Client: The target is a chemotaxis signal transduction protein from Cyanobacteriota: MAGKLTLSSQMSELPGSPNSGNLKQFLLFGQRESLFAVDLLAVREVLFLGQQPIAPVPNTRHFVLGLTNLRGEILAVADFGRFLRTEAVDSHSVHSRILILEAPDPRDGTLVMMRMGLAVSRVQGVISVHLDRMVSSMDVGEELAPFLRGLYDWTGRLVMILDVEAIAQSEGW

The starting minibinder is: MDLKELFEKLYESIYEKYVEENGGKTEITEEELEKLLRKEMRKHGEDDDSIDSLWKEFIKVVKEMQ

Structure prediction before any mutation:
Amino acid sequence: MAGKLTLSSQMSELPGSPNSGNLKQFLLFGQRESLFAVDLLAVREVLFLGQQPIAPVPNTRHFVLGLTNLRGEILAVADFGRFLRTEAVDSHSVHSRILILEAPDPRDGTLVMMRMGLAVSRVQGVISVHLDRMVSSMDVGEELAPFLRGLYDWTGRLVMILDVEAIAQSEGW
Amino acid sequence: MDLKELFEKLYESIYEKYVEENGGKTEITEEELEKLLRKEMRKHGEDDDSIDSLWKEFIKVVKEMQ
């Protein structure tokens, strides 16, 4: 089953690891030729896009797919391809997924978590990111820049590290 | 994404359709609103349990708009 990976539930560090304080797990996903990642701790689950009913809402931002029901919870879902102003994520592809992301609700004074869906073209796995190796995202476009933590060179490939909390708190998202 | 904003836009869309289909009538009852919402959601493949959950949250937002 291409594009689906089992999230590790046993992310323990061995005693004495020299990089344990700067090493975090990220979910790697792709859109066209580009690679992105989000903090694995922000990912609640990964769904098949083609099996999840989504009700469109007219007159919303161009990247909003609509509303979906996940076990009684209503969530907004965005199309990451449209967000990047590229091709929409193909709902007929078996590789297309919805990432269910969770971040603190930006509403006043609560620590209530909020959830949202992000449709992506494929999930590629979990990677270990050395946080001290992330570099500035100064050369990215204005649409994406507010949502990037930084750029990371993973095995010779550039990965755009997203800031899920910034996404959740944005009025422009 | 602001879920409340999405519900407000959904209401506006249903209201505009209601006005168009009813000769410009501007008053919609809660029962009429529910019928239209359920019809629209079924068109997009939602089952009755999902529509029930959506209606519960949707109507809260609509009542807050008044």

Consultant: Every structure and outcome here is a computed prediction about the interface, not a measurement.

Client: Is the F7N variant predicted to bind more tightly than its parent, the starting design?

Consultant: No, less tightly. Phe7, in the binder's first helix, rests against the target's Leu67 and Ile74. The variant cannot be placed reliably, but a small, polar asparagine probably covers that greasy patch poorly.

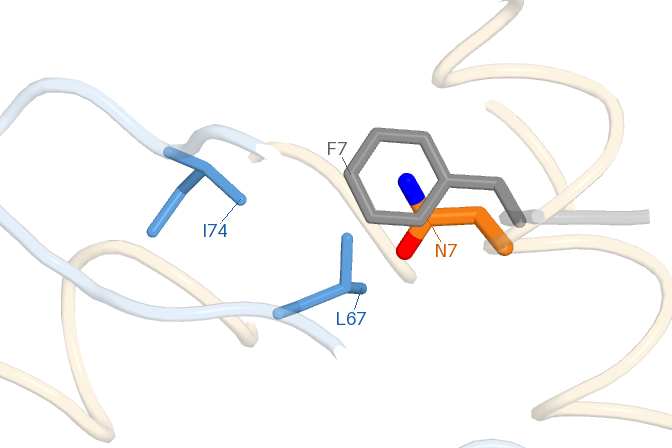
F7N beside target Leu67 and Ile74, with the old side chain gray, the new one orange and target residues blue. Throughout, dashed lines are the polar contacts of just the one model drawn; a bond that most other predictions lack is treated as absent in the text.

Client: How does S50Y/L54A affect recognition of the target?

Consultant: Predicted recognition suffers. In the binder's third helix, Ser50 hydrogen-bonds to target Asn69 and Leu54 leans on Ile74. Tyrosine may crowd the first site, or alanine underfill the second; the pose is too uncertain to say.

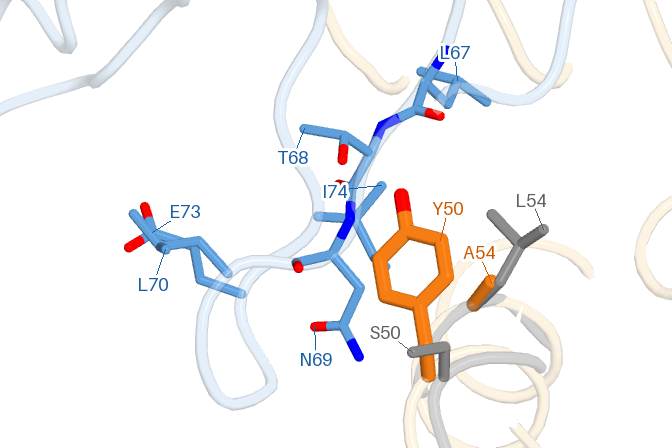
S50Y/L54A overlaid on the parent's pose, near target Leu67, Asn69 and Ile74.

Client: Consider H44M/S53E. Does it raise, lower or preserve binding?

Consultant: It roughly preserves predicted binding. Binder His44, in the second helix, touches target Ala55 and Pro56, while Ser53, in the third, meets Gly72. With no dependable pose, both edits could be neutral, or they could cancel. The parent stays.

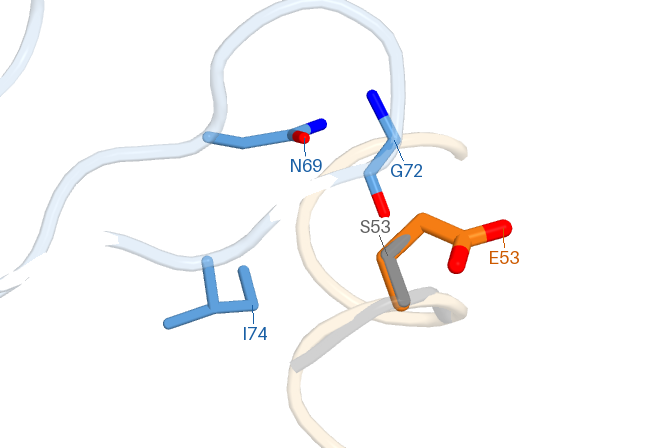
S53E near target Asn69, Gly72 and Ile74.

Client: Does H44I/S50R bind more tightly than the parent?

Consultant: No, the prediction is weaker binding. Isoleucine replaces the ring beside target Ala55 and Pro56, and a long, charged arginine replaces Asn69's small hydrogen-bonding partner. The new contacts are unclear, and either edit could be responsible.

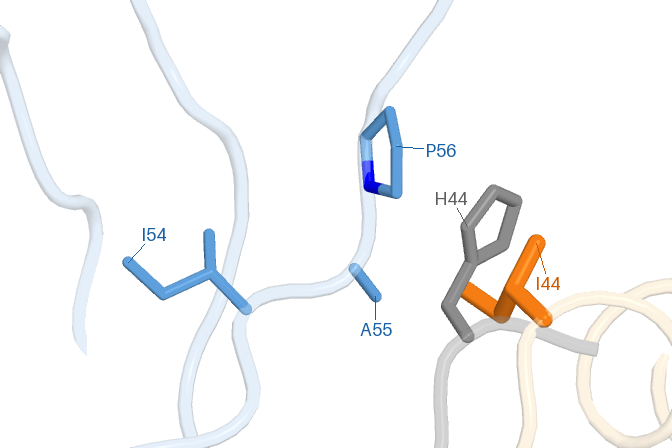
H44I beside target Ile54, Ala55 and Pro56.

Client: Could you explain the effect of L6V/L54N on recognition?

Consultant: It is expected to suffer. Binder Leu6, in the first helix, nestles among target Thr60, Val64, Leu67 and Ala76. Valine has less reach, and asparagine at 54 offers Ile74 a polar neighbour. Either might hurt, though the pose is unresolved.

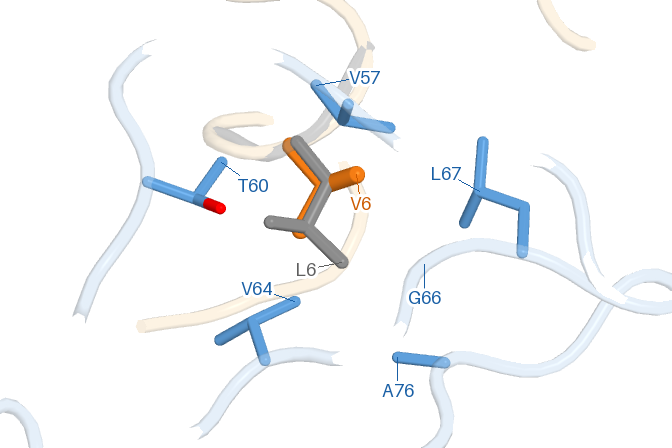
L6V overlaid on the parent's pose, among target Thr60, Val64, Leu67 and Ala76.

Client: Take M1E. Does binding rise, fall or hold?

Consultant: It falls in the model. The binder's N-terminal Met1 lies against target Val64, Ala76, Val77, Ala78 and Trp173. Glutamate's placement is uncertain, but charge plausibly suits these nonpolar surroundings badly.

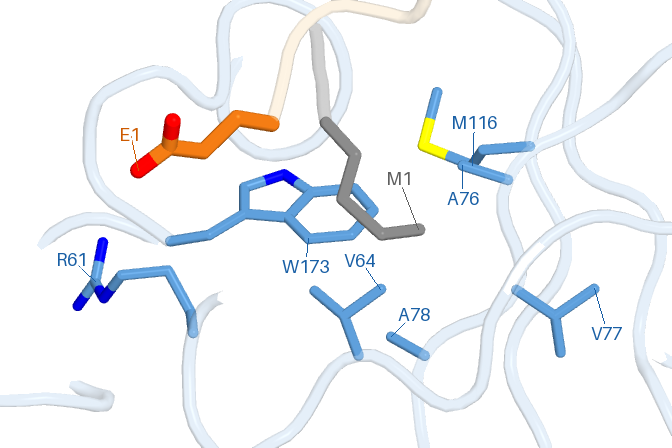
M1E near target Val64, Ala76, Val77, Ala78 and Trp173.

Client: Is L6Q/M41Y a tighter binder than the parent?

Consultant: No, it is predicted to be looser. Glutamine makes Leu6's largely hydrophobic contact polar, while tyrosine adds bulk where Met41, in the binder's second helix, meets target Ala55. No trustworthy pose emerges, and I cannot separate the effects.

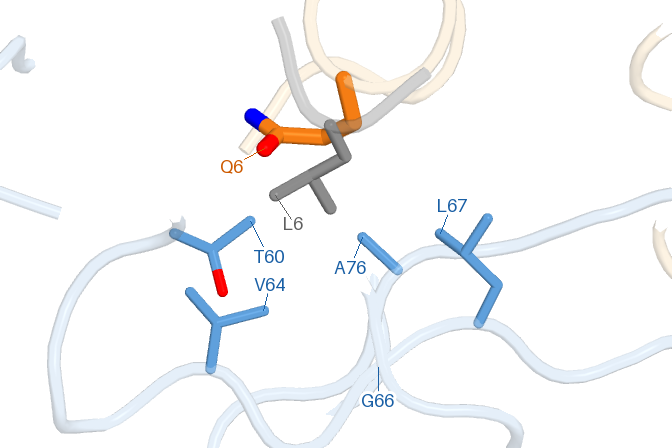
L6Q among target Thr60, Val64, Leu67 and Ala76.

Client: What does L10V do to recognition?

Consultant: Modelled recognition worsens. Leu10, in the binder's first helix, only grazes target Val57 and Leu67, so contacts explain little, and the variant's pose is doubtful. Valine's lower helix propensity may matter.

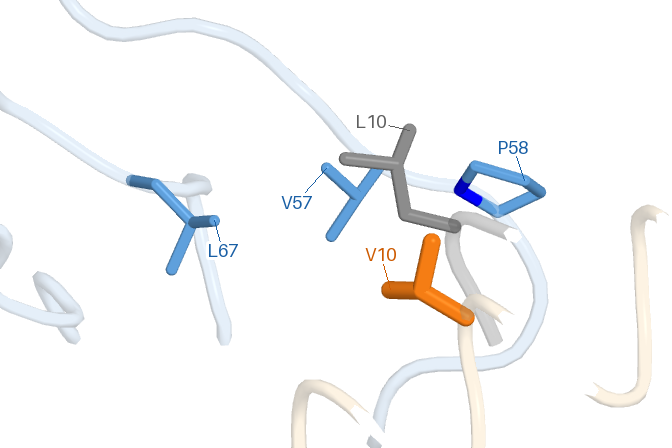
L10V near target Val57, Pro58 and Leu67.

Client: Consider K9Q. Is binding raised, lowered or preserved?

Consultant: Lowered, by prediction. Binder Lys9 lies along Asn59 and Thr60 in a target loop. Glutamine is shorter and uncharged, and either difference might count, though its position is uncertain.

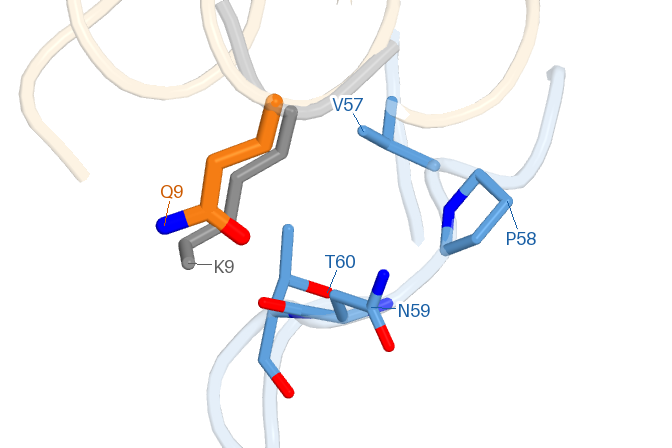
K9Q beside target Pro58, Asn59 and Thr60.

Client: Does L10K hold the target more tightly than the parent?

Consultant: No, less tightly in the prediction, with no reliable pose. Lysine would bring charge near target Val57 and Leu67. Since valine also loses here, leucine's size and nonpolar shape may support the binder's own packing.

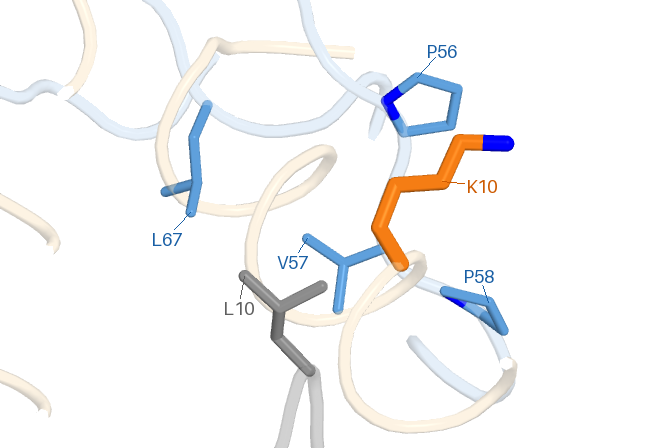
L10K overlaid on the parent's pose, near target Val57, Pro58 and Leu67.

Client: Help me understand how E57L affects recognition.

Consultant: Predicted recognition declines. Glu57, in the binder's third helix, just brushes target Ile74. Leucine might seem a natural partner for isoleucine, but the variant has no convincing placement, and the contacts leave the loss unexplained.

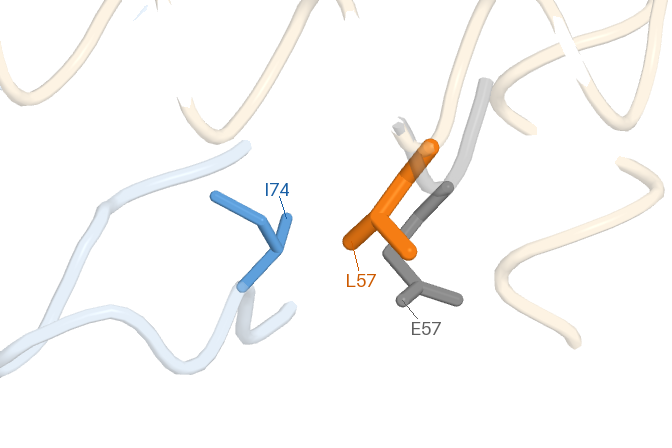
E57L near target Ile74.

Client: Take S53A. Does it raise, lower or preserve binding?

Consultant: It raises predicted binding greatly. Ser53 touches target Gly72; alanine keeps that contact and adds Ile74, while binder Glu46 gains contact with Ala55. A small, helix-favoring methyl group probably fits this close approach better than a hydroxyl. This variant becomes the parent.

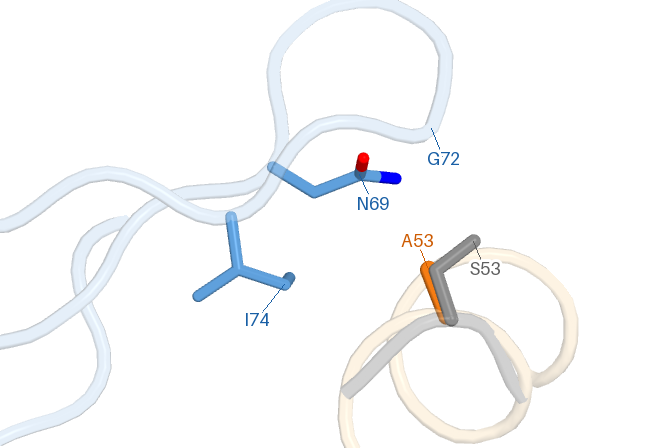
S53A near target Asn69, Gly72 and Ile74.

Client: Does A53E bind more tightly than this new parent?

Consultant: No, far less tightly, as modelled. Glutamate still meets target Gly72 but loses Ile74. That fits the earlier paired variant, where glutamate offered no evident advantage over serine: the site seems to prefer something small and nonpolar. Ala53 stays.

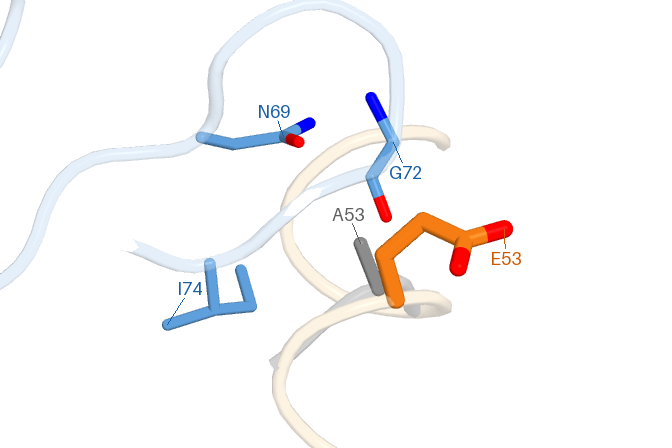
A53E near target Asn69, Gly72 and Ile74.

Client: How does L54F change recognition?

Consultant: Predicted recognition improves. Leu54 rests on target Ile74, whereas phenylalanine spans Leu67, Thr68 and Ile74, probably covering the strand surface more fully. Elsewhere, binder Leu6 and His44 pick up contacts with Thr60 and Ala55 respectively, while Glu46 loses Ala55 and Ala53 loses Ile74. Phe54 is carried forward.

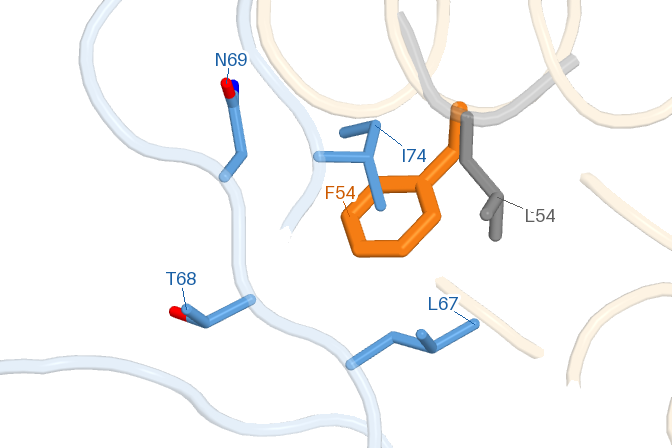
L54F beside target Leu67, Thr68 and Ile74.

Client: Consider E46F. Does binding rise, fall or hold?

Consultant: Computed binding rises. Glu46, in the loop between the binder's second and third helices, hardly reaches target Pro53 and Ile54. Phenylalanine settles against both, plus Ala55 and Thr68. Covering this mostly nonpolar patch apparently outweighs binder Leu6 losing Val64 and Ala76. Phe46 joins the parent.

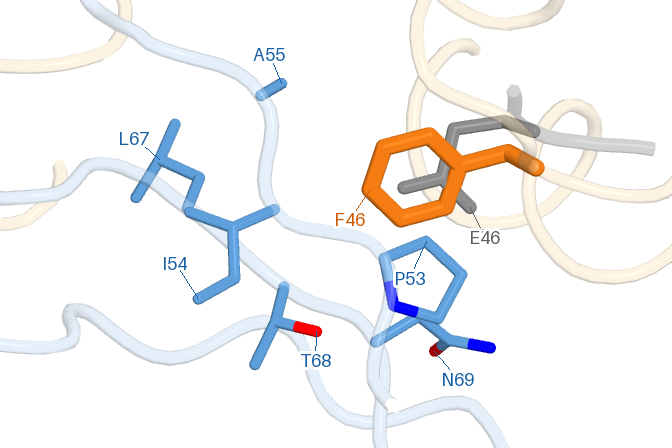
E46F beside target Pro53, Ile54, Ala55 and Thr68.

Client: Does M1P/M41L bind more tightly than the parent?

Consultant: Yes, more tightly in the prediction. The parent's Met1 touches target Val64, Ala76 and Trp173. Proline gives up Val64, keeps the others, adds Met114, Met116 and Ala168, and hydrogen-bonds through its backbone to Arg107. Binder Asp2 gains a backbone hydrogen bond with Trp173. Meanwhile, Leu41 only skims Ala55, which Met41 rested on, and His44 loses that contact. The new contacts cluster at the N-terminus, but neither edit appears alone, so the credit is unassigned. Both are kept.

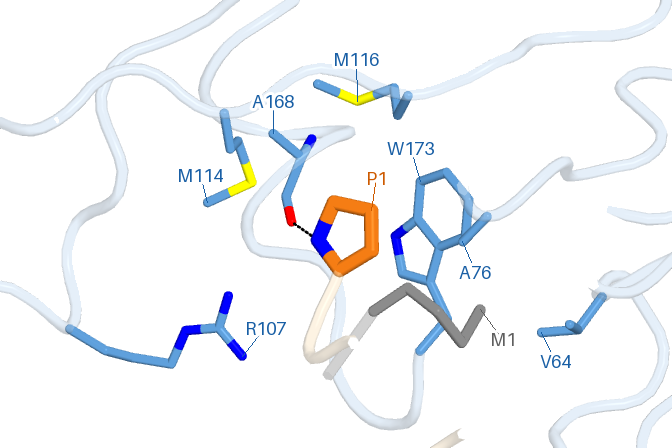
M1P near target Ala76, Arg107, Met114, Met116, Ala168 and Trp173.

Client: Which design comes out best overall?

Consultant: The one carrying M1P/M41L/E46F/S53A/L54F, with a confidently modelled interface and far better predicted binding than the start: PDLKELFEKLYESIYEKYVEENGGKTEITEEELEKLLRKELRKHGFDDDSIDAFWKEFIKVVKEMQ

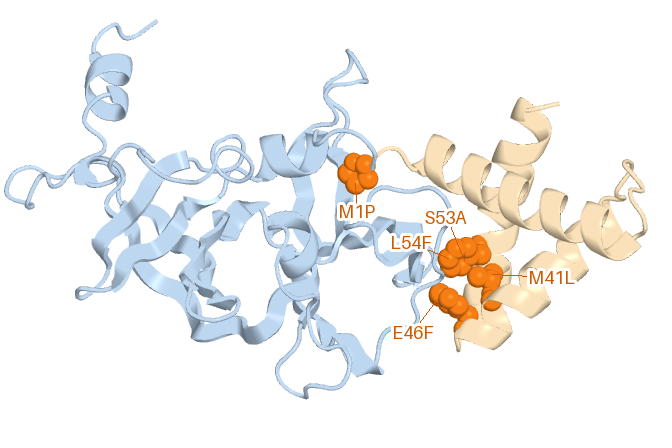
The whole final complex, with the target pale blue, the binder pale orange and side chains that differ from the start as orange spheres.

Client: What does this target want from a binder?

Consultant: The predictions favor broad nonpolar coverage. Binder Phe7 and Phe54 cover target Leu67 and Ile74, supported by Leu6 against Thr60 and Leu67, while Phe46 covers the loop from Pro53 to Ala55. Position 53 does best with a small alanine facing Gly72. Position 1 appears to suit a nonpolar residue near Ala76 and Trp173, with proline supported only alongside Leu41.

Polar contacts complete the modelled interface: binder Ser50 hydrogen-bonds to target Asn69, Lys9 to the backbone of Asn59, and Asp2 forms a salt bridge with Arg107.

The predictions argue for keeping Lys9, Leu10 and Glu57, and against glutamate at 1 or 53 and asparagine at 7. More tentatively, because the evidence comes from paired edits, they discourage bulky residues at 50 and smaller or polar ones at 6 and 54.